# Nanobody design against an archaeal HTH dtxR-type domain-containing protein

Target sequence: MKKETSRLEDYLEAIYRLSHDKGYASTVDLSDMLQVKPPTVSTMVGNLAKKGYLVHEPYRGMKLTEKGEKVARSVISRHGIISEFLSLIGVEEVTAHQDTEGIEHYIQPITVHKIAKLVEFLRKNPKQMKAIRDYIEG

Starting nanobody, numbered sequentially along the chain: QVQLVESGGGLVQPGGRLRLSCAASGFLFGIYGMQWYRQSPGTERELVAAITPLFGVTDYGDSVKGRFTISRDNAKTTVYLEMNSLKPEDTATYYCSARGRIFEYWGRGTQVTVSS

Predicted structure:
Amino acid sequence: MKKETSRLEDYLEAIYRLSHDKGYASTVDLSDMLQVKPPTVSTMVGNLAKKGYLVHEPYRGMKLTEKGEKVARSVISRHGIISEFLSLIGVEEVTAHQDTEGIEHYIQPITVHKIAKLVEFLRKNPKQMKAIRDYIEG
Amino acid sequence: QVQLVESGGGLVQPGGRLRLSCAASGFLFGIYGMQWYRQSPGTERELVAAITPLFGVTDYGDSVKGRFTISRDNAKTTVYLEMNSLKPEDTATYYCSARGRIFEYWGRGTQVTVSS
Repeated sequence: MKKETSRLEDYLEAIYRLSHDKGYASTVDLSDMLQVKPPTVSTMVGNLAKKGYLVHEPYRGMKLTEKGEKVARSVISRHGIISEFLSLIGVEEVTAHQDTEGIEHYIQPITVHKIAKLVEFLRKNPKQMKAIRDYIEG
Repeated sequence: QVQLVESGGGLVQPGGRLRLSCAASGFLFGIYGMQWYRQSPGTERELVAAITPLFGVTDYGDSVKGRFTISRDNAKTTVYLEMNSLKPEDTATYYCSARGRIFEYWGRGTQVTVSS
């Protein structure tokens, strides 16, 4: 079950990606990427602008504000950290992706931060990582 | 825009080796997990190998463990599949895919045929 903030997060991530790929984001691009009809995209973009996540640039579409970029990077980072943790402990790719989708909207930032630190430690310490994997598989 | 282009497929004898490449463009490669899938006629597509974007954690299908190796080069935005000790059962179309939080992209595939 997705929260309303999950939908907002999808838009911000898509705008972030388009901005890095093309230098700008348009309603047409968002409609295509998110598989949502243009009027619905326009409504959401308007709401995001009111909330300070993006601005309209005349004749160039839309651009994320600093606030919007922070959310987009956070969403991307959160998903990546949870997914990498599950893969690290031996959860196969498809299951790890599905479980990340189920977890990411309910996990608190502090928990994600702790997981990130653990994964970073294990990546830098191959002997400890091998010992953990051997025990889990064992 | 988004492109995943597989190459390196072909005809090879049992016990042989091949190296597949997947050149990627048009997306933020460094935040996507990369996978190789394969499919033979009349079967469902199956995962061959996967590699995570941040720490390079790999996963393999049971039938290819120990024989295949996935790797990625973020500077070249390319993912590889080294295939050793090839068997007739490895004959399939091999697809490169990229999976992020929202978006998933697929290549058109490259044929690998293992026969004597």

All structures and binding effects described here were inferred by computation, not observed in an experiment.

## The CDR2 and CDR3 loops

Swapping L54Y+R101Y+I102R+Y105T into the starting design left it a weaker predicted binder. Neither version settled into a credible position on the target, so no contacts could explain the difference. The starting design remained the running best.

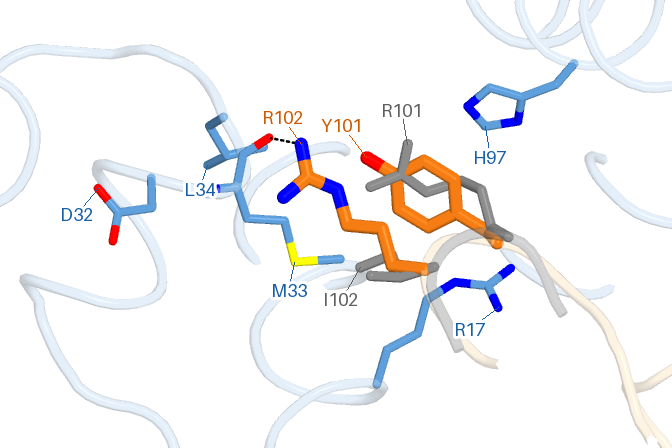
R101Y and I102R near target Arg17, Met33, Leu34 and His97, with the old binder laid onto the new pose, old side chains in gray, new ones in orange and target residues in blue. Throughout, dashed lines are the polar contacts of just the one model drawn; a bond that most other predictions lack is treated as absent in the text.

With E104R, predicted binding went up sharply. The binder now had a well-defined placement, although its new Arg104 only grazed target Glu93, too little contact to explain so large a gain. Replacing a negative charge with a positive one may have eased the approach to an acidic surface. This mutant became the running best.

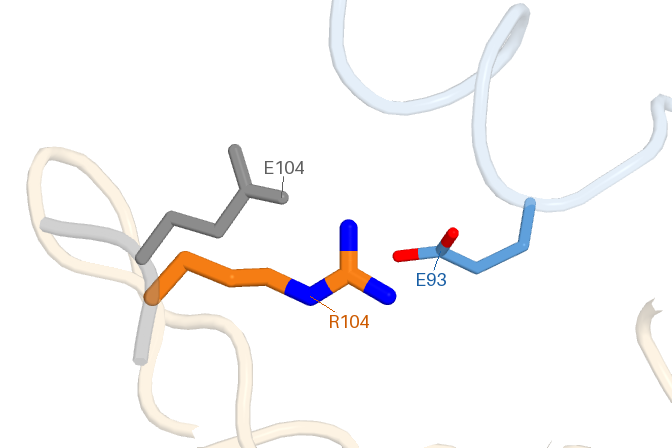
E104R on the binder, with target Glu93.

The verdict on T52Y was improved predicted binding. In CDR2, Thr52 had hydrogen-bonded to target Glu84 and rested against it. The tyrosine gave up that bond but lay across target Ser83, Glu84 and Ser87. Binder Phe55 gained target Ala116, Val57 gained Glu84, and the Gly56 backbone bonded to Arg123, while binder Leu54 and Phe55 stopped packing against Glu84 and Arg123, respectively. Broader coverage of the helix probably outweighed the losses, and the swap was kept.

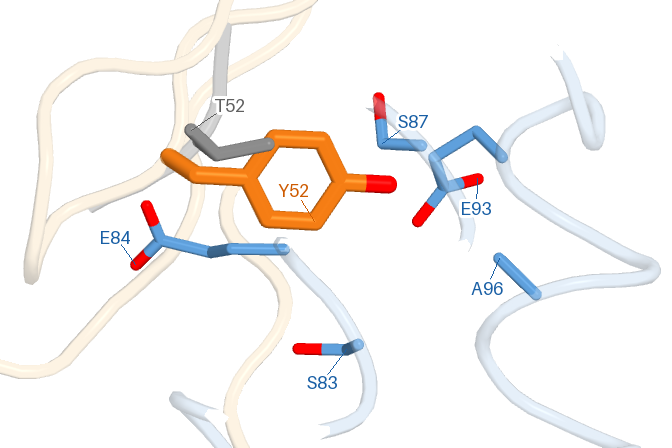
T52Y, with target Ser83, Glu84, Ser87, Glu93 and Ala96.

Swapping in I102Y left a weaker binder in the prediction. In CDR3, Ile102 had leaned on target Glu13. The tyrosine also reached Ala14, Arg17, Met33 and Leu34 and bonded to the Asp10 backbone. However, binder Tyr32 switched its hydrogen bond from target Arg17 to Asp21, Gln35 left target Glu93, and Arg101 left target Val75. The ring seemed to win its contacts by displacing its neighbours, and it was dropped.

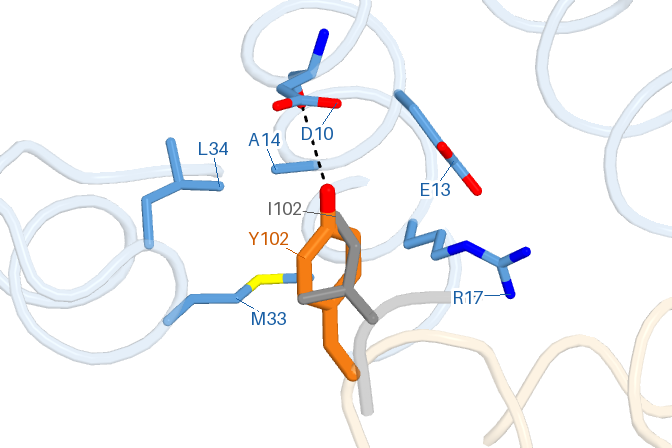
I102Y, with target Asp10, Glu13, Ala14, Arg17, Met33 and Leu34.

Modelled binding fell steeply with G56T+D59G+R101Q+Y105I, and the mutant had no reliable placement. Binder Arg101 had formed salt bridges with target Asp10, Glu13 and Glu104, which neutral glutamine could not replace. The Gly56 backbone had bonded to target Glu84 and Arg123, while binder Asp59 and Tyr105 had made little or no contact. The lost charge was a plausible cause, though it was not isolated.

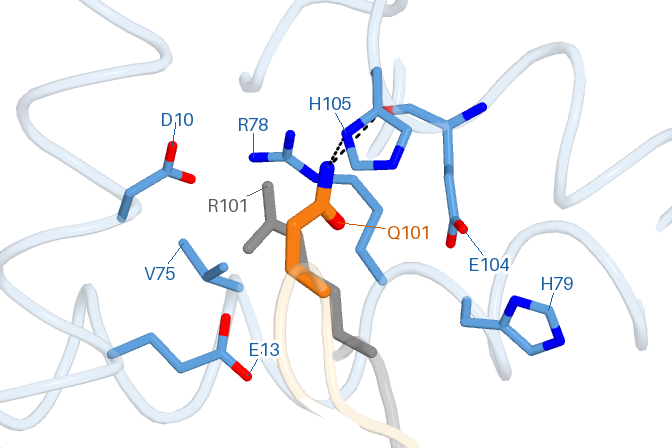
R101Q, with target Asp10, Glu13, Val75, His79 and Glu104.

## Around the target's Glu84 helix

The verdict on Y52S+L54I+F55G+V57F was greatly reduced predicted binding. The modelled complex became uncertain. Binder Tyr52 had covered the helix, and Phe55 had nestled among target Ile81, Glu84, Ala116, Val119 and Glu120. Beside them, binder Leu54 had touched target Gly80 and Ile81, and Val57 had reached Ser87 and Leu88. Removing both original rings probably stripped away much of the loop's packing, but the blame could not be divided.

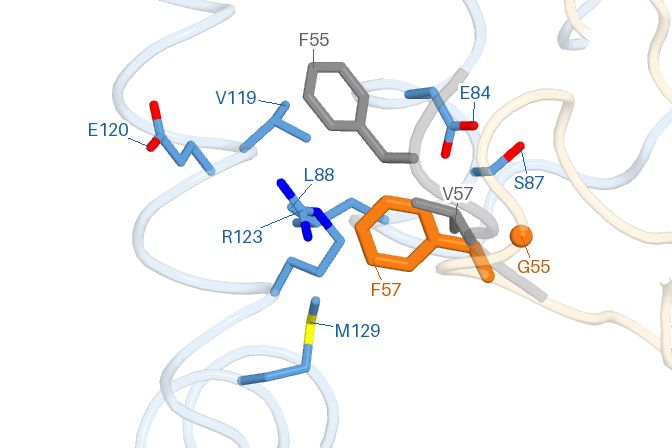
V57F and F55G, with target Glu84, Ser87, Leu88, Val119, Glu120 and Arg123.

Swapping in V57I left an about equally good binder, as modelled. Isoleucine kept valine's contacts with target Glu84, Ser87 and Leu88 and traded Arg123 for Val119. Binder Leu47 met target Glu93, the Thr58 backbone bonded to target Arg133, and binder Lys65 no longer sat near that like charge. The site apparently accepted either branched side chain, and the running best kept valine.

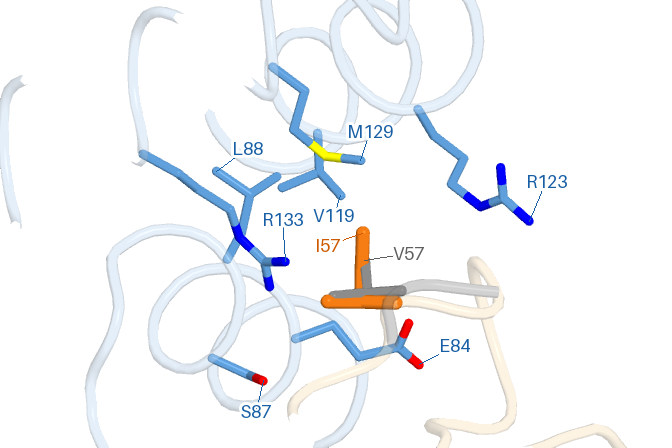
V57I, with target Glu84, Ser87, Leu88, Val119, Arg123 and Arg133.

With G26Y+F55H, expected binding dropped a long way. No dependable binding mode remained. Gly26 in CDR1 had only brushed target Asp21, whereas Phe55 had sat against target Ile81, Ala116 and Val119. The smaller, more polar histidine probably suited that hydrophobic patch poorly, although tyrosine could also have disturbed CDR1.

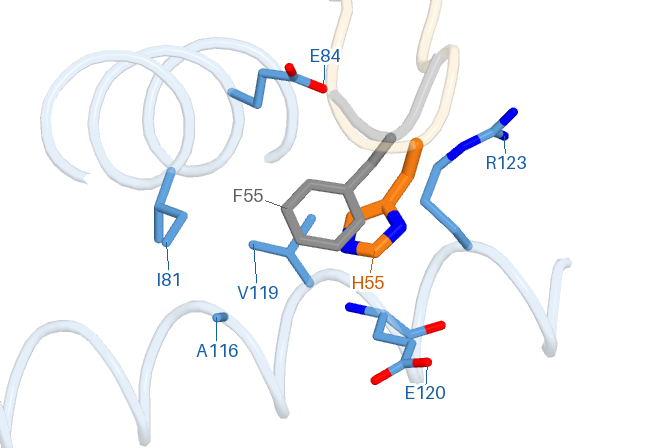
F55H laid onto the earlier design's pose, with target Ile81, Glu84, Ala116, Val119, Glu120 and Arg123.

The verdict on I31T+L54I was an improvement in computed binding. Thr31 in CDR1 rested on target Ile76, as isoleucine had. Ile54 kept its contact with target Gly80 and its backbone bond to Glu84, and now packed against Glu84 instead of Ile81. The binder's Val57 backbone also gained a bond to Glu84, suggesting a better-seated CDR2. Neither swap could be credited alone, and both entered the running best.

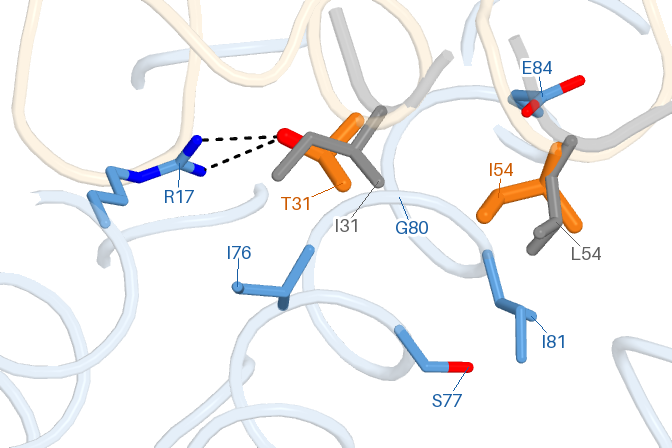
L54I and I31T, with target Arg17, Ile76, Gly80, Ile81 and Glu84.

Swapping in Y52K+V57L+T58V+R99P left a far weaker predicted binder. It could not be placed with any certainty. Binder Arg99 had made a salt bridge with target Glu93 and a hydrogen bond to His97, and proline could offer neither. The mutant also lost Tyr52's flat ring and reshaped the binder's Val57 contact with target Leu88, while Thr58 had scarcely touched the target. Several of these changes could have contributed.

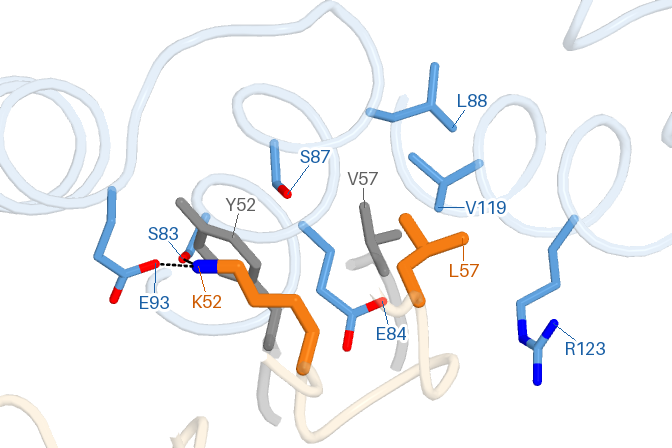
V57L and Y52K, with target Ser83, Glu84, Ser87, Leu88, Glu93 and Arg123.

Predicted binding also went far down with Y52R+V57A+G100L+F103L. The placement again became unreliable. CDR2 lost the Tyr52 ring and most of the Val57 side chain, both of which had lain along the target helix. In CDR3, leucines replaced Gly100, which had skimmed target His79 and His97, and Phe103, which had contacted Ala14, Arg17, Met33 and Leu34. Positive charge at binder position 52 did not rescue either this combination or the previous one.

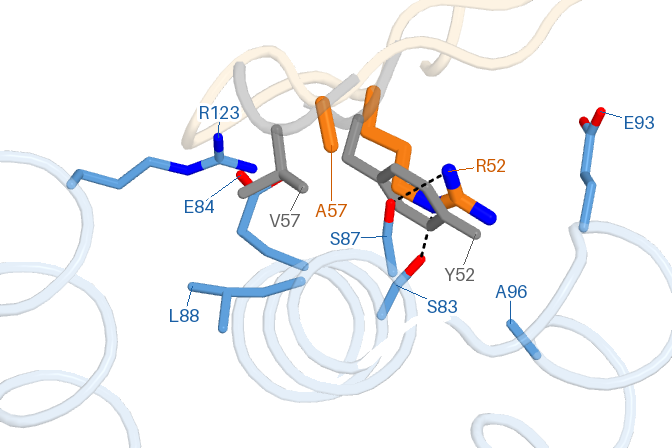
Y52R and V57A, with target Ser83, Glu84, Ser87, Leu88, Glu93 and Arg123.

## CDR1 and the target's Arg17 and Glu93 regions

The verdict on G26A+L28I+P53Y+R99L was reduced binding in the model. Pro53 had hardly reached target Glu84, whereas Tyr53 bonded to it through the backbone and engaged target Ile76 and Gly80. But Leu99 kept only packing against target His97, losing the Glu93 salt bridge. Ile28 lost leucine's hold on target Tyr16, Arg17 and His20, and Ala26 made no lasting contact. New contacts from the binder's N-terminus and Phe27 apparently did not compensate, and the mutant was set aside.

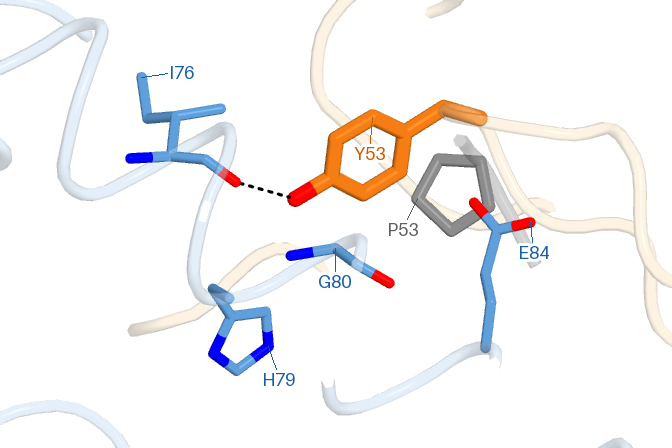
P53Y, with target Ile76, His79, Gly80 and Glu84.

Swapping in Y32F+Y52S+D59I+R101G left a much weaker binder by prediction. No convincing complex emerged. Binder Tyr32 had rested against target Arg17, and Asp59 had been peripheral. The likelier costs were losing Tyr52's cover of the helix and Arg101's salt bridges to target Asp10, Glu13 and Glu104, though neither was tested separately.

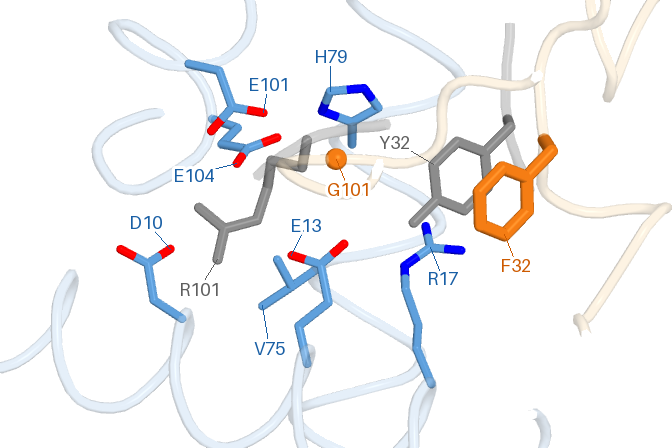
R101G and Y32F, with target Asp10, Glu13, Arg17, Val75, His79 and Glu104.

With F27L+P53S+V57I+F103D, computed binding went up. Asp103 exchanged phenylalanine's broad packing for a salt bridge with target Arg17, and binder Ile102 gained target Ala14. Ser53 added a backbone bond to target Glu84, which proline, lacking an amide hydrogen, could not donate. Ile57 reached target Val119, the Thr58 backbone bonded to Arg133, and Leu27 remained marginal. Since V57I alone had made little difference earlier, the new polar contacts at binder positions 53 and 103 were plausible contributors. The running best took all these swaps.

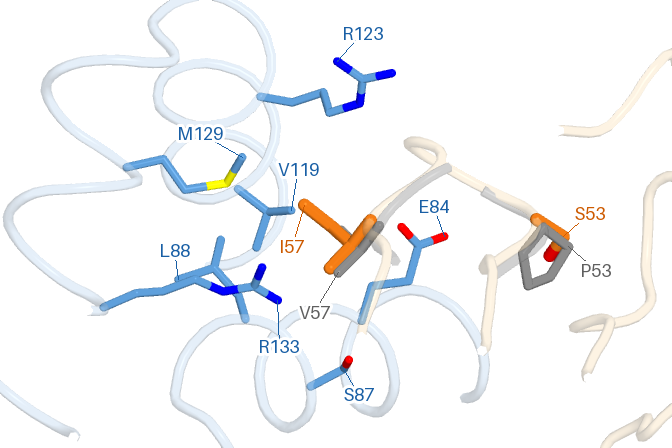
V57I and P53S, with target Glu84, Ser87, Leu88, Val119, Arg123 and Arg133.

## The CDR2 turn and its neighbours

The verdict on S53N was essentially unchanged predicted binding. Asparagine lost serine's backbone bond to target Glu84 and only brushed Gly80 and Glu84, while binder Ile57 slipped off target Ser87. That bond therefore seemed dispensable, which cautioned against crediting it for the previous gain. Serine stayed.

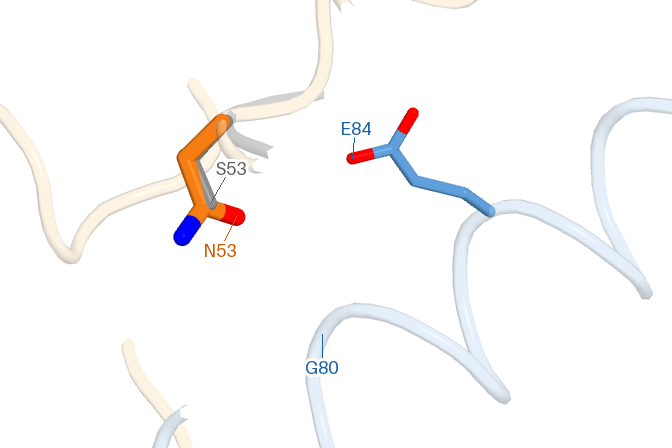
S53N, with target Gly80 and Glu84.

Swapping in G56Q left the binder about as good as before in the prediction. Glutamine kept the backbone bond to target Glu84 but lost the one to Arg123. Binder Ile54 shifted from packing on target Glu84 to Ser77 and Ile81. The turn evidently could accommodate a side chain here without benefiting, and glycine was retained.

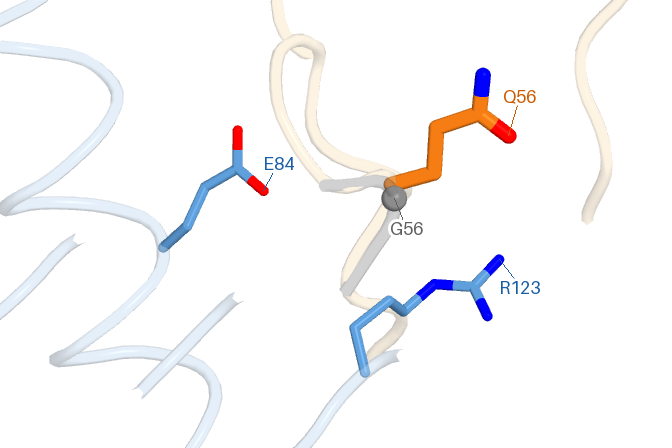
G56Q, with target Glu84 and Arg123.

Expected binding fell heavily with T31I+I54G+F55G+I57F. The mutant had no trustworthy position on the target. Thr31 had by now been hydrogen-bonding to target Arg17, which isoleucine could not do. The glycines removed Ile54's packing on target Gly80 and Glu84 and Phe55's on Ala116 and Val119, and probably loosened a turn whose backbone had gripped Glu84. Phenylalanine at binder position 57 did not make up for this.

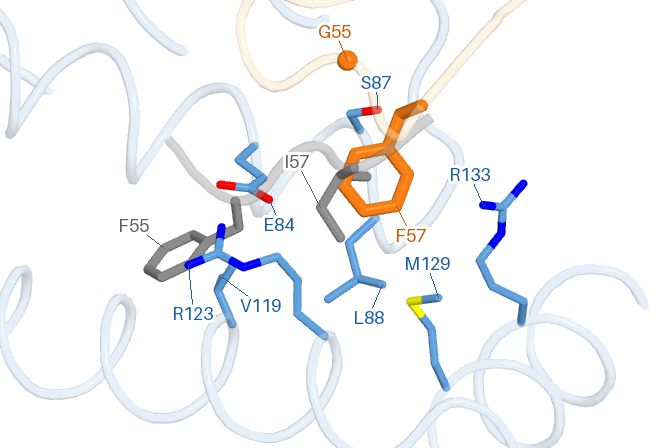
I57F and F55G, with target Glu84, Ser87, Leu88, Val119, Arg123 and Met129.

The verdict on L28I+I57F was lower predicted binding. This time Ile28 kept leucine's contacts with target Tyr16 and His20. Phe57 held target Leu88 and Arg123 and reached Met129, but lost Ser87, Val119 and all contact with Glu84. Binder Leu47 also left target Glu93, and Thr58 lost its bond to Arg133. These changes suggested that the ring was too bulky for the loop to sit closely, and the running best stood.

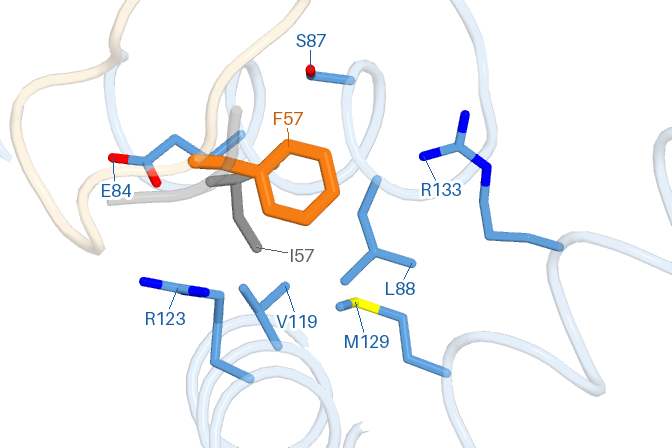
I57F, with target Glu84, Ser87, Leu88, Val119, Arg123, Met129 and Arg133.

## What this target wants from a binder

The best design overall carried F27L+I31T+T52Y+P53S+L54I+V57I+F103D+E104R. It was predicted to bind far better than the start, through a confidently modelled interface.

Final sequence: QVQLVESGGGLVQPGGRLRLSCAASGLLFGTYGMQWYRQSPGTERELVAAIYSIFGITDYGDSVKGRFTISRDNAKTTVYLEMNSLKPEDTATYYCSARGRIDRYWGRGTQVTVSS

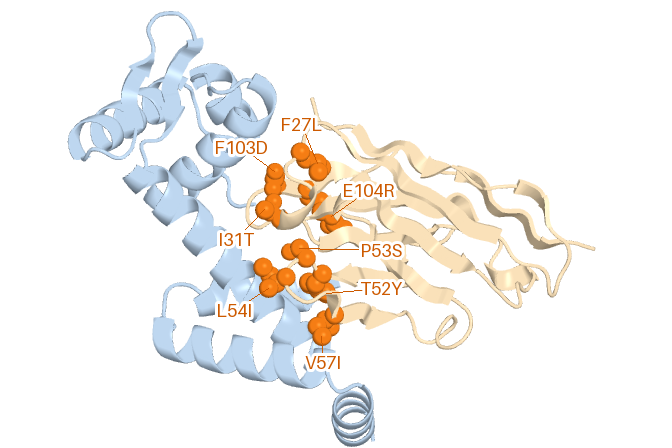
The whole final complex, with the target in pale blue, the binder in pale orange and side chains that differ from the start as orange spheres.

The predictions favored a CDR2 whose backbone, from binder Ser53 to Ile57, hydrogen-bonded to target Glu84, with well-fitted side chains around it. These were Tyr52 across target Ser83 and Ser87, Ile54 against Gly80, Phe55 against Ala116 and Val119, and valine or isoleucine at position 57 against Leu88. Binder position 53 tolerated serine or asparagine, and position 56 glycine or glutamine.

In CDR3, they favored matching the local charge: binder Arg101 for target Asp10, Glu13 and Glu104, Arg99 for target Glu93, and Asp103 for target Arg17. Arginine in place of glutamate at binder position 104 gave the largest predicted gain from a lone swap, despite making little contact. Support came from binder Thr31 and Tyr32 bonding to target Arg17, Leu28 lying against Tyr16 and His20, and Gln35, Tyr37 and Leu47 meeting Glu93.

The predictions argued against tyrosine at binder position 102 and, less directly, phenylalanine at 57. Every mutant that replaced binder Tyr52, Phe55, Arg99 or Arg101 also fared worse, though always alongside other swaps, so those residues looked worth preserving even though their separate contributions remained uncertain.